Student: The target is the FimD/PapC N-terminal domain-containing protein from Klebsiella pneumoniae: QGMASVNGPDTPTGEYLVDVIVNGTLIKSGVKIRFSPVNGGQRTEPCLPLSLMQAAQVKSLPDNALQNSCRPLRDWVSRGEWQFDSATLQLRLTLPMSELMHRPRGY
The starting minibinder is: SEELERELERMLKILESLPPSPDPEMNDIREAVIENIRNALKEVREAGGGASPERRRELRFIARFQRNNLKKFLRYYRASMRQ

Predicted starting complex, target first:
Amino acid sequence: QGMASVNGPDTPTGEYLVDVIVNGTLIKSGVKIRFSPVNGGQRTEPCLPLSLMQAAQVKSLPDNALQNSCRPLRDWVSRGEWQFDSATLQLRLTLPMSELMHRPRGY
Amino acid sequence: SEELERELERMLKILESLPPSPDPEMNDIREAVIENIRNALKEVREAGGGASPERRRELRFIARFQRNNLKKFLRYYRASMRQ
Repeated sequence: QGMASVNGPDTPTGEYLVDVIVNGTLIKSGVKIRFSPVNGGQRTEPCLPLSLMQAAQVKSLPDNALQNSCRPLRDWVSRGEWQFDSATLQLRLTLPMSELMHRPRGY
Repeated sequence: SEELERELERMLKILESLPPSPDPEMNDIREAVIENIRNALKEVREAGGGASPERRRELRFIARFQRNNLKKFLRYYRASMRQ
């Protein structure tokens, strides 16, 4: 079942200054993030740069990813989810802990 | 619609009046914010007075979103000017 009823407009296409929160922790403030159309449809999604994935400590980043390219979250972390609050311009990423570099207990 | 147009135009005047930041990334972001508002203004003008109620709601959301983006930009811009 798709989104049969959306209450309110989606984020417009464009580049916006956002704060990025990963699993409840603010990891970057004031990041320029482009929102682009999804598969030619009416909805948009953020295009996330490699540097953001590095700041989020994602494990399995490609060694030769284009330095200036960005990708949707599903291309970086297939089980990741995102939510964007258009009033506060906060981009919240929910990433499985298994996909993150994590310090050992007792470090 | 004329109110939205004037609001977006005022936002552009604010941005165009700002001196350059010593942070070059902030100057790049300023240009992106300007372009977002110009695109919003184009949409408001193209819709005109005959827009459907749903389209009017979308245009109000777009203008409000640009205002929120401007407010966030100005906070970071002011911080960049205090270094």

Tutor: The structures and outcomes we discuss are all computed predictions, not measurements.

Student: Would swapping the starting design for its Tyr76Phe variant improve binding?

Tutor: Yes, an improvement is predicted. On the binder's third helix, Tyr76 lies against the target's Leu17, Ser29 and Gly30 and hydrogen-bonds to its Asp19. Phenylalanine keeps the packing without the hydroxyl, and binder Lys72 also loses a hydrogen bond to the target's Thr88 backbone. Lost bonds don't explain a gain, though the hydroxyl may have been costly to strip of water. This candidate becomes the template for further substitutions.

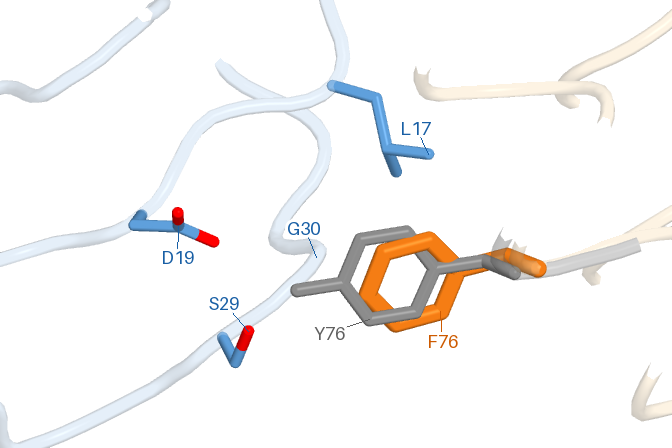
Tyr76Phe, with the old side chain in gray, the new one in orange, and target Leu17, Asp19, Ser29 and Gly30 in blue. In every panel, a dashed line is a polar contact in that particular model; the description keeps to bonds found in a majority of the models.

Student: Good or bad for binding: Phe65Leu?

Tutor: Good, by a large predicted margin. At this third-helix position, leucine still touches the target's Pro12, Tyr16 and Ser86, but no longer reaches its Thr11, Phe84 or Leu89. Binder Ala32 now meets target Glu15, and binder Asn68 bonds to the target's Ser86 backbone. Perhaps the smaller hydrophobic side chain lets the helices settle more comfortably. Leu65 joins the template.

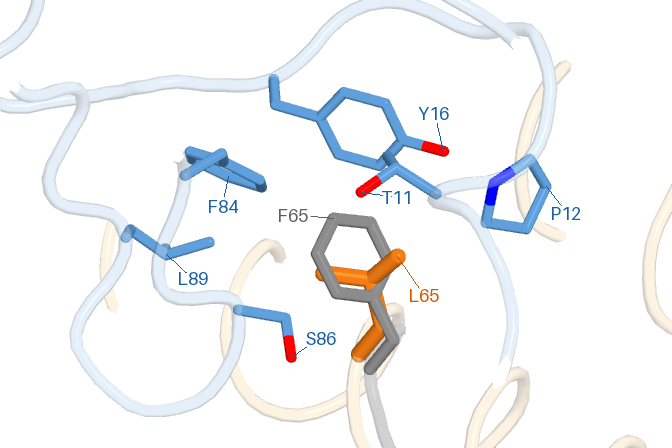
Phe65Leu among target Thr11, Pro12, Tyr16, Phe84, Ser86 and Leu89.

Student: I'm worried Asp28Asn/Asn36Lys might wreck binding. Should I be?

Tutor: Yes, binding is predicted to worsen sharply. On the template's second helix, Asp28 only grazes target Lys32, while Asn36 touches target Gly14 and hydrogen-bonds to the target's Glu15 backbone. The candidate cannot be placed reliably, so its contacts are unknown. A long, charged lysine may be a poor stand-in for that short amide, but neither substitution is isolated.

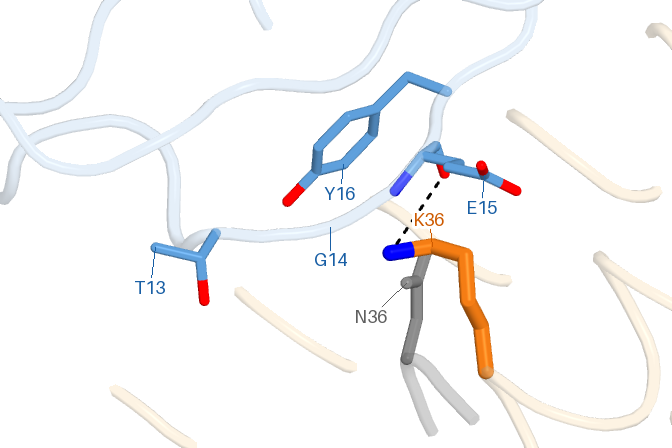
Asn36Lys beside target Thr13, Gly14, Glu15 and Tyr16.

Student: Is the Leu65Met/Gln66Asn candidate worse at binding than the template?

Tutor: No, they're predicted to be comparable. Methionine covers the target's Pro12, Tyr16 and Ser86 just as leucine does, which suggests another flexible hydrophobic chain fits here. Shortening binder Gln66 gives up only a faint touch on target Tyr16. The template stays unchanged.

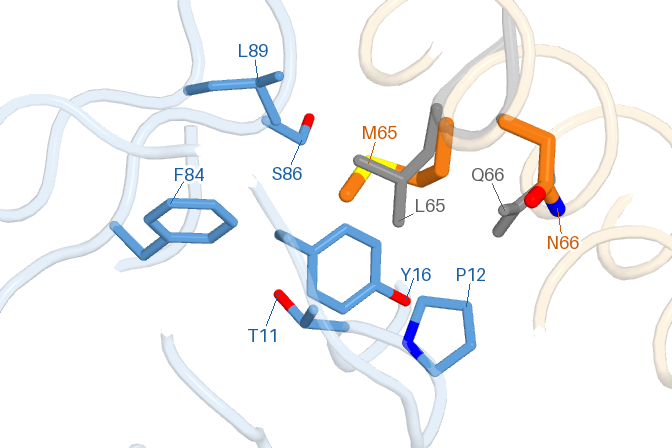
Leu65Met/Gln66Asn near target Pro12, Tyr16 and Ser86.

Student: Would trading the template for the Glu25Phe candidate improve its hold on the target?

Tutor: No, it's modelled as a lateral change. Binder Glu25, on the second helix, has no lasting contact with the target. Phenylalanine leans on target Lys32, which also gains a salt bridge from binder Asp28. These contacts bring no clear benefit, possibly because they are exposed to water, and the substitution is left out.

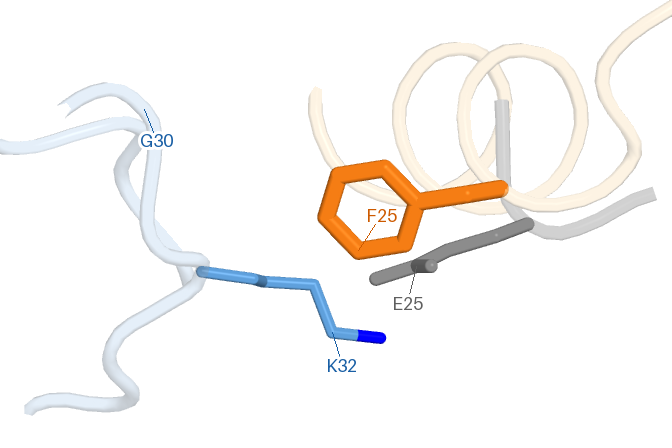
Glu25Phe with target Gly30 and Lys32.

Student: Is Lys72Leu/Phe76Thr good or bad for binding?

Tutor: Bad, and the predicted loss is large. Binder Lys72, on the third helix, lays its chain along the target's Leu17, Val18 and Leu89 and forms a salt bridge with its Asp19. Leucine retains only the Leu17 and Leu89 contacts. Meanwhile, the small threonine loses the ring's contact with target Gly30 and scarcely reaches target Leu17. The missing charge pair is a plausible cause, though either substitution could contribute.

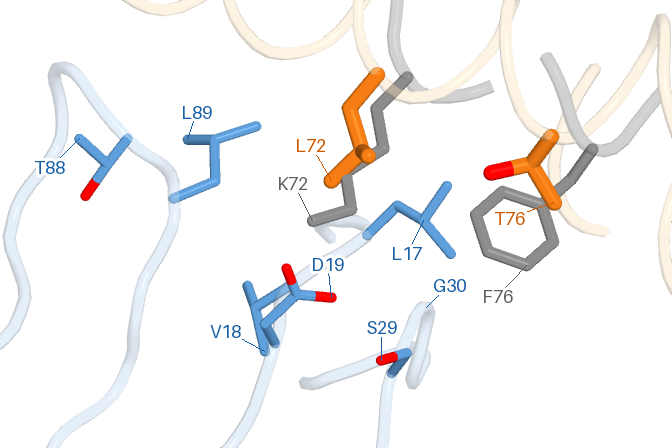
Lys72Leu/Phe76Thr facing target Leu17, Val18, Asp19, Gly30 and Leu89.

Student: Should I worry that Glu25Arg/Asn69His might ruin binding?

Tutor: No, it's expected to enhance it. Arginine reaches the backbone of target Gly30 with a hydrogen bond that glutamate lacks. On the third helix, histidine keeps asparagine's contact with target Tyr16 and its bond to the target's Leu17 backbone. It gives up a bond to the target's Glu15 backbone but adds packing against target Leu17 and Leu89, where a polar ring seems well suited. The credit can't be divided, and both substitutions enter the template.

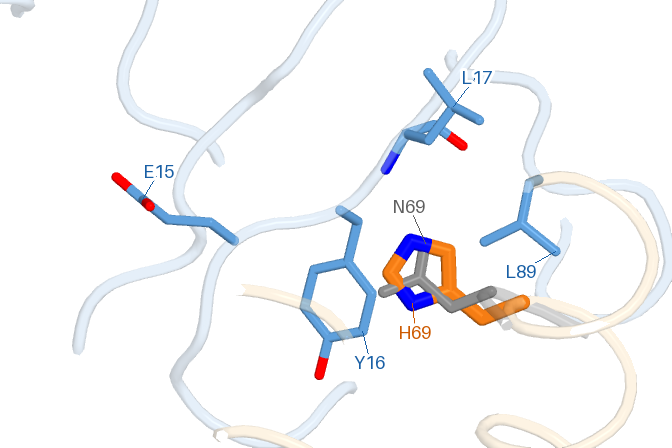
Asn69His among target Glu15, Tyr16, Leu17 and Leu89.

Student: Does the Asn68Ile candidate bind worse than this template?

Tutor: No, their computed binding is similar. Binder Asn68 touches Ala87 in a target loop and bonds to the backbone of the neighboring Ser86. Isoleucine keeps the Ala87 contact and exchanges the bond for packing against target Leu89, perhaps an even trade. Asn68 stays.

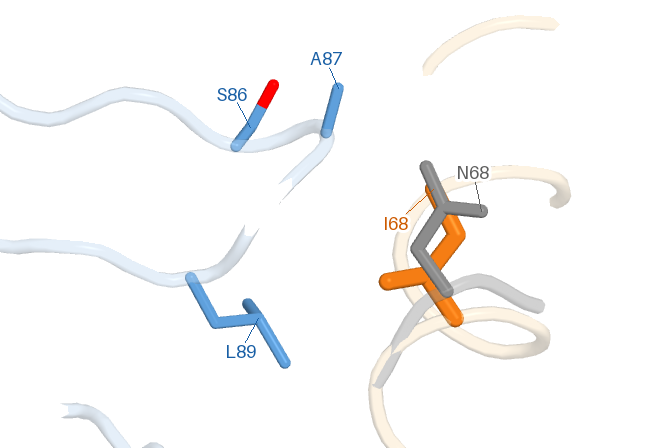
Asn68Ile next to target Ser86, Ala87 and Leu89.

Student: Would replacing the template with the Ala32Arg candidate improve binding?

Tutor: No, the prediction is a severe setback. Binder Ala32, on the second helix, rests against target Glu15. Arginine might look like a natural partner for that glutamate, yet no dependable bound arrangement emerges. The likeliest inference is that a spot suited to a methyl group has too little room for it.

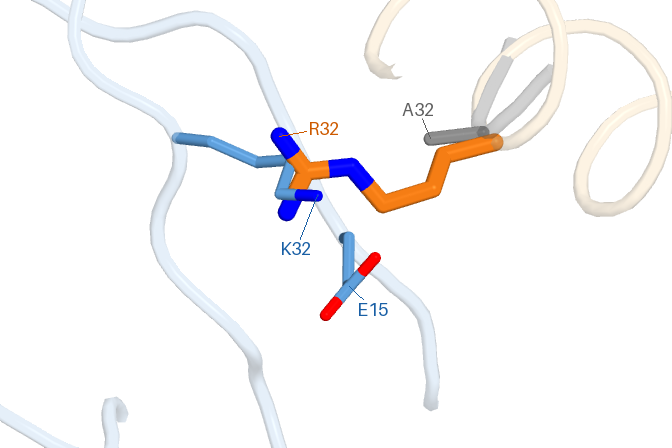
Ala32Arg laid onto the template's pose, near target Glu15 and Lys32.

Student: Good or bad for binding: Phe61Glu/Leu65Met?

Tutor: Very bad, according to the prediction. In the template, Phe61 on the third helix covers the target's Pro9 and Ser86, with Leu65 a turn away. The candidate has no trustworthy placement from which to read new contacts. Since Met65 is tolerated in an earlier candidate, suspicion falls on putting a charge against the target's proline, although Phe61Glu isn't tested alone.

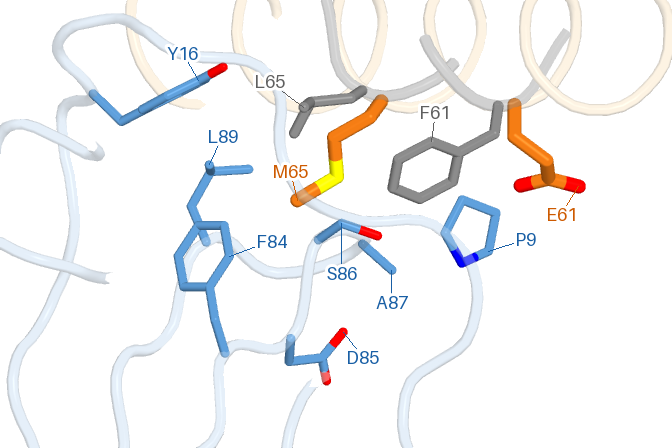
Phe61Glu/Leu65Met laid onto the template's pose, near target Pro9, Tyr16, Asp85 and Ser86.

Student: I'm concerned Phe76Gln might spoil binding. Should I be?

Tutor: No, it seems to leave predicted binding alone. The binder's ring spans the target's Leu17, Ser29 and Gly30, whereas glutamine touches only Leu17. A new salt bridge between binder Asp28 and target Lys32 may offset some of the loss. The ring therefore looks dispensable, but the template keeps it.

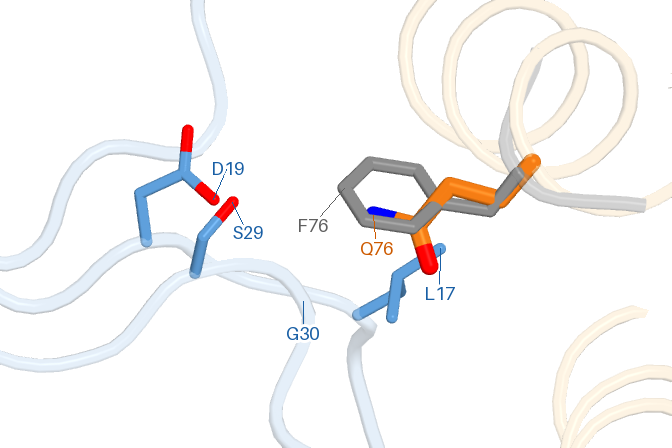
Phe76Gln alongside target Leu17, Asp19, Ser29 and Gly30.

Student: Is the Phe61Ile candidate a weaker binder than the template?

Tutor: No, they're modelled as about equal. Isoleucine lets go of target Ser86 but stays on target Pro9, which binder Glu58 now touches too. Nonpolar cover for the proline may be what matters at this position. Without a gain, Phe61 remains.

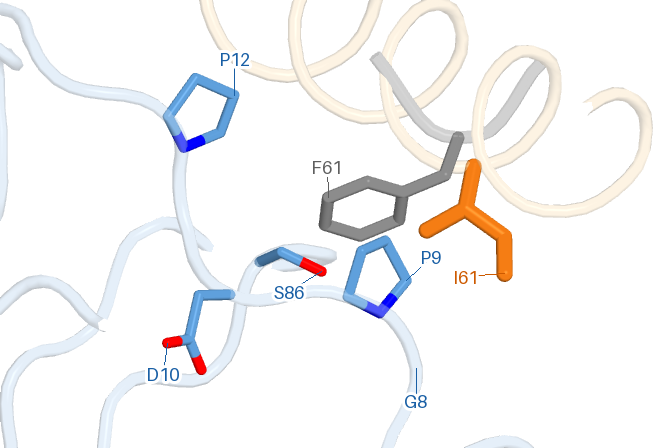
Phe61Ile near target Pro9, Pro12 and Ser86.

Student: Would switching to Phe61Met improve binding?

Tutor: No, that's a sideways move in the prediction. Methionine likewise preserves the ring's contact with target Pro9 and drops the one with target Ser86. This supports the idea that the proline accepts hydrophobic partners of several shapes.

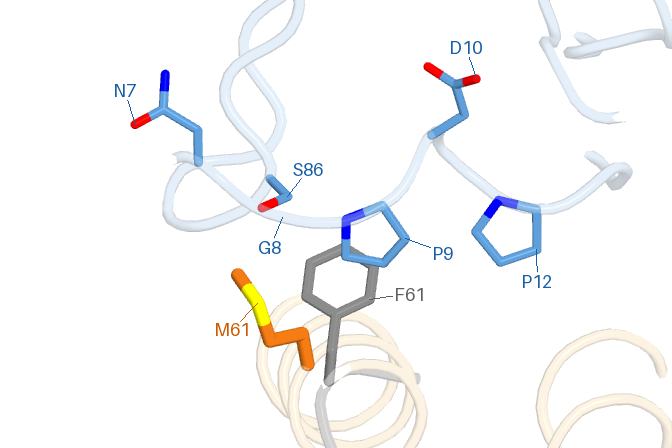
Phe61Met with target Gly8, Pro9, Asp10 and Ser86.

Student: And Asn68Tyr, good or bad for binding?

Tutor: Neither, as computed. Tyrosine sits against target Ala87 as asparagine does, but lacks the bond to the target's Ser86 backbone. Binder Arg25 also loses its bond to target Gly30. Neither bond appears essential, and the template is unchanged.

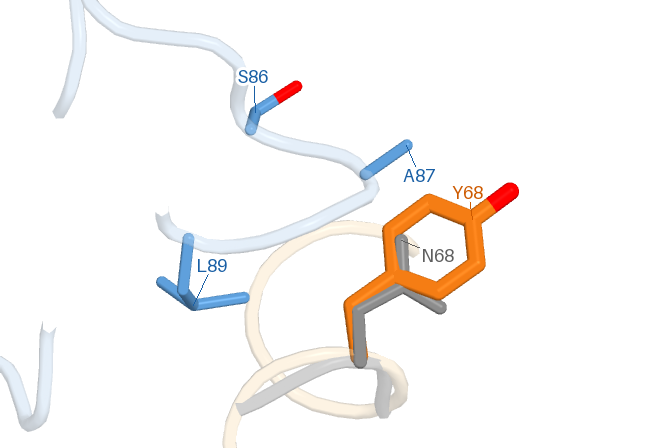
Asn68Tyr beside target Ser86, Ala87 and Leu89.

Student: I'm worried Gln66Trp might wreck binding. Is that justified?

Tutor: Yes, binding is predicted to become much worse. Binder Gln66 only brushes target Tyr16, and tryptophan packs against it more fully. However, binder Asn36 loses its contact with that tyrosine, and binder Arg25 its bond to target Gly30. Those losses alone hardly explain so large a drop, but the bulky ring may disturb how the two helices sit.

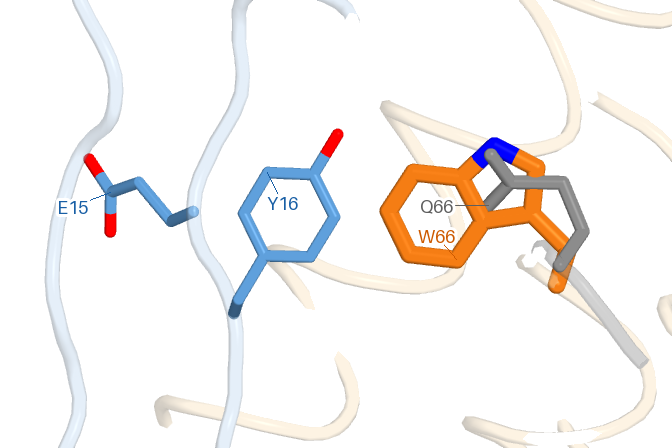
Gln66Trp next to target Glu15 and Tyr16.

Student: Is the Ala32Leu/Phe61Ile candidate worse at binding than the template?

Tutor: Yes, it's predicted to be worse. Isoleucine again keeps target Pro9 and loses target Ser86, and since that substitution is neutral alone, Ala32Leu is the probable cause. Leucine extends alanine's contact with target Glu15 to target Lys32, but binder Ile29 comes away from the target's Leu17 and Lys32. As with arginine, extra bulk here seems to hinder the second helix's approach.

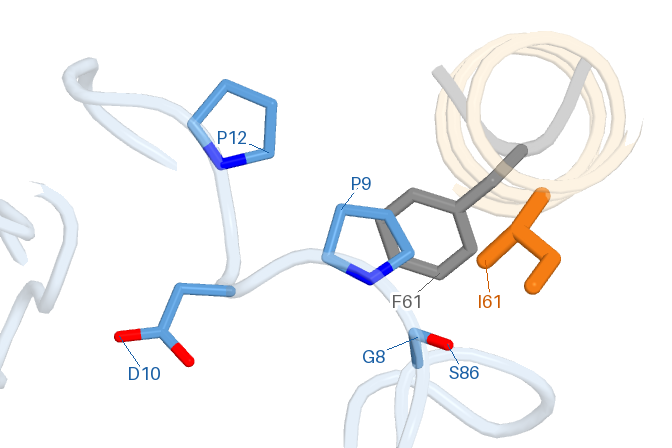
Phe61Ile by target Pro9, Asp10, Pro12 and Ser86.

Student: Would exchanging the template for the Phe61Tyr candidate improve binding?

Tutor: No, another lateral change is expected. Tyrosine keeps the ring against the target's Pro9 and Ser86 and adds a hydrogen bond to that serine. Elsewhere, binder Ile29 and Ala32 lose touch with target Lys32 and Glu15, respectively, which may cancel any benefit. Phe61 is retained.

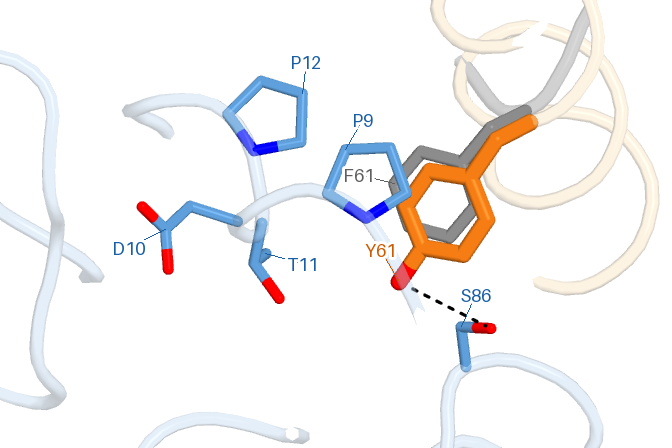
Phe61Tyr facing target Pro9, Pro12 and Ser86.

Student: Which design comes out best overall?

Tutor: The template carrying Glu25Arg/Phe65Leu/Asn69His/Tyr76Phe. It is predicted to bind far better than the starting design, and its interface is modelled with confidence. Its sequence is: SEELERELERMLKILESLPPSPDPRMNDIREAVIENIRNALKEVREAGGGASPERRRELRFIARLQRNHLKKFLRFYRASMRQ

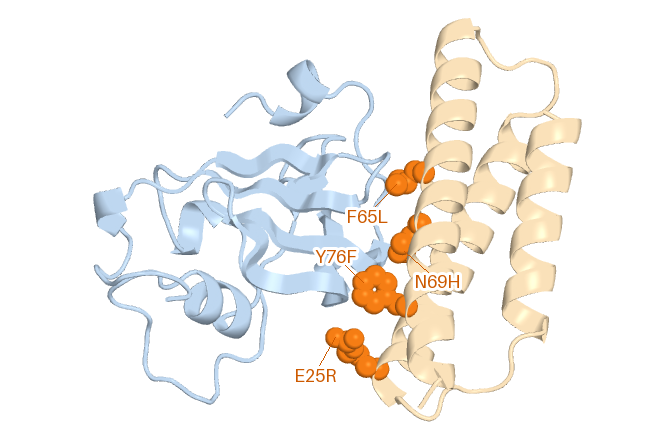
The whole final complex, with the target pale blue, the binder pale orange, and side chains that differ from the start as orange spheres.

Student: So what does this target want from a binder?

Tutor: The predictions favor a third helix fitted closely around the target's Tyr16, Leu17 and Leu89. At binder position 65 they prefer leucine to phenylalanine, with methionine apparently acceptable. They favor binder His69, tested only alongside Arg25, which combines packing with a backbone hydrogen bond. They also support keeping binder Lys72 paired with target Asp19 and binder Asn36 bonded to the target's Glu15 backbone, though both lessons rest on double substitutions. On the second helix, a small Ala32 appears to let the hydrophobic Ile29 reach the target.

Other binder positions are more forgiving. Position 61 accepts phenylalanine, isoleucine, methionine or tyrosine over target Pro9, and position 68 takes asparagine, isoleucine or tyrosine. At position 76, phenylalanine beats tyrosine, and glutamine does about as well as phenylalanine.

The predictions disfavor bulk at binder position 32, tryptophan at 66 and probably a negative charge at 61. An added contact often brings no predicted gain, so each substitution is best judged by how the whole interface settles around it.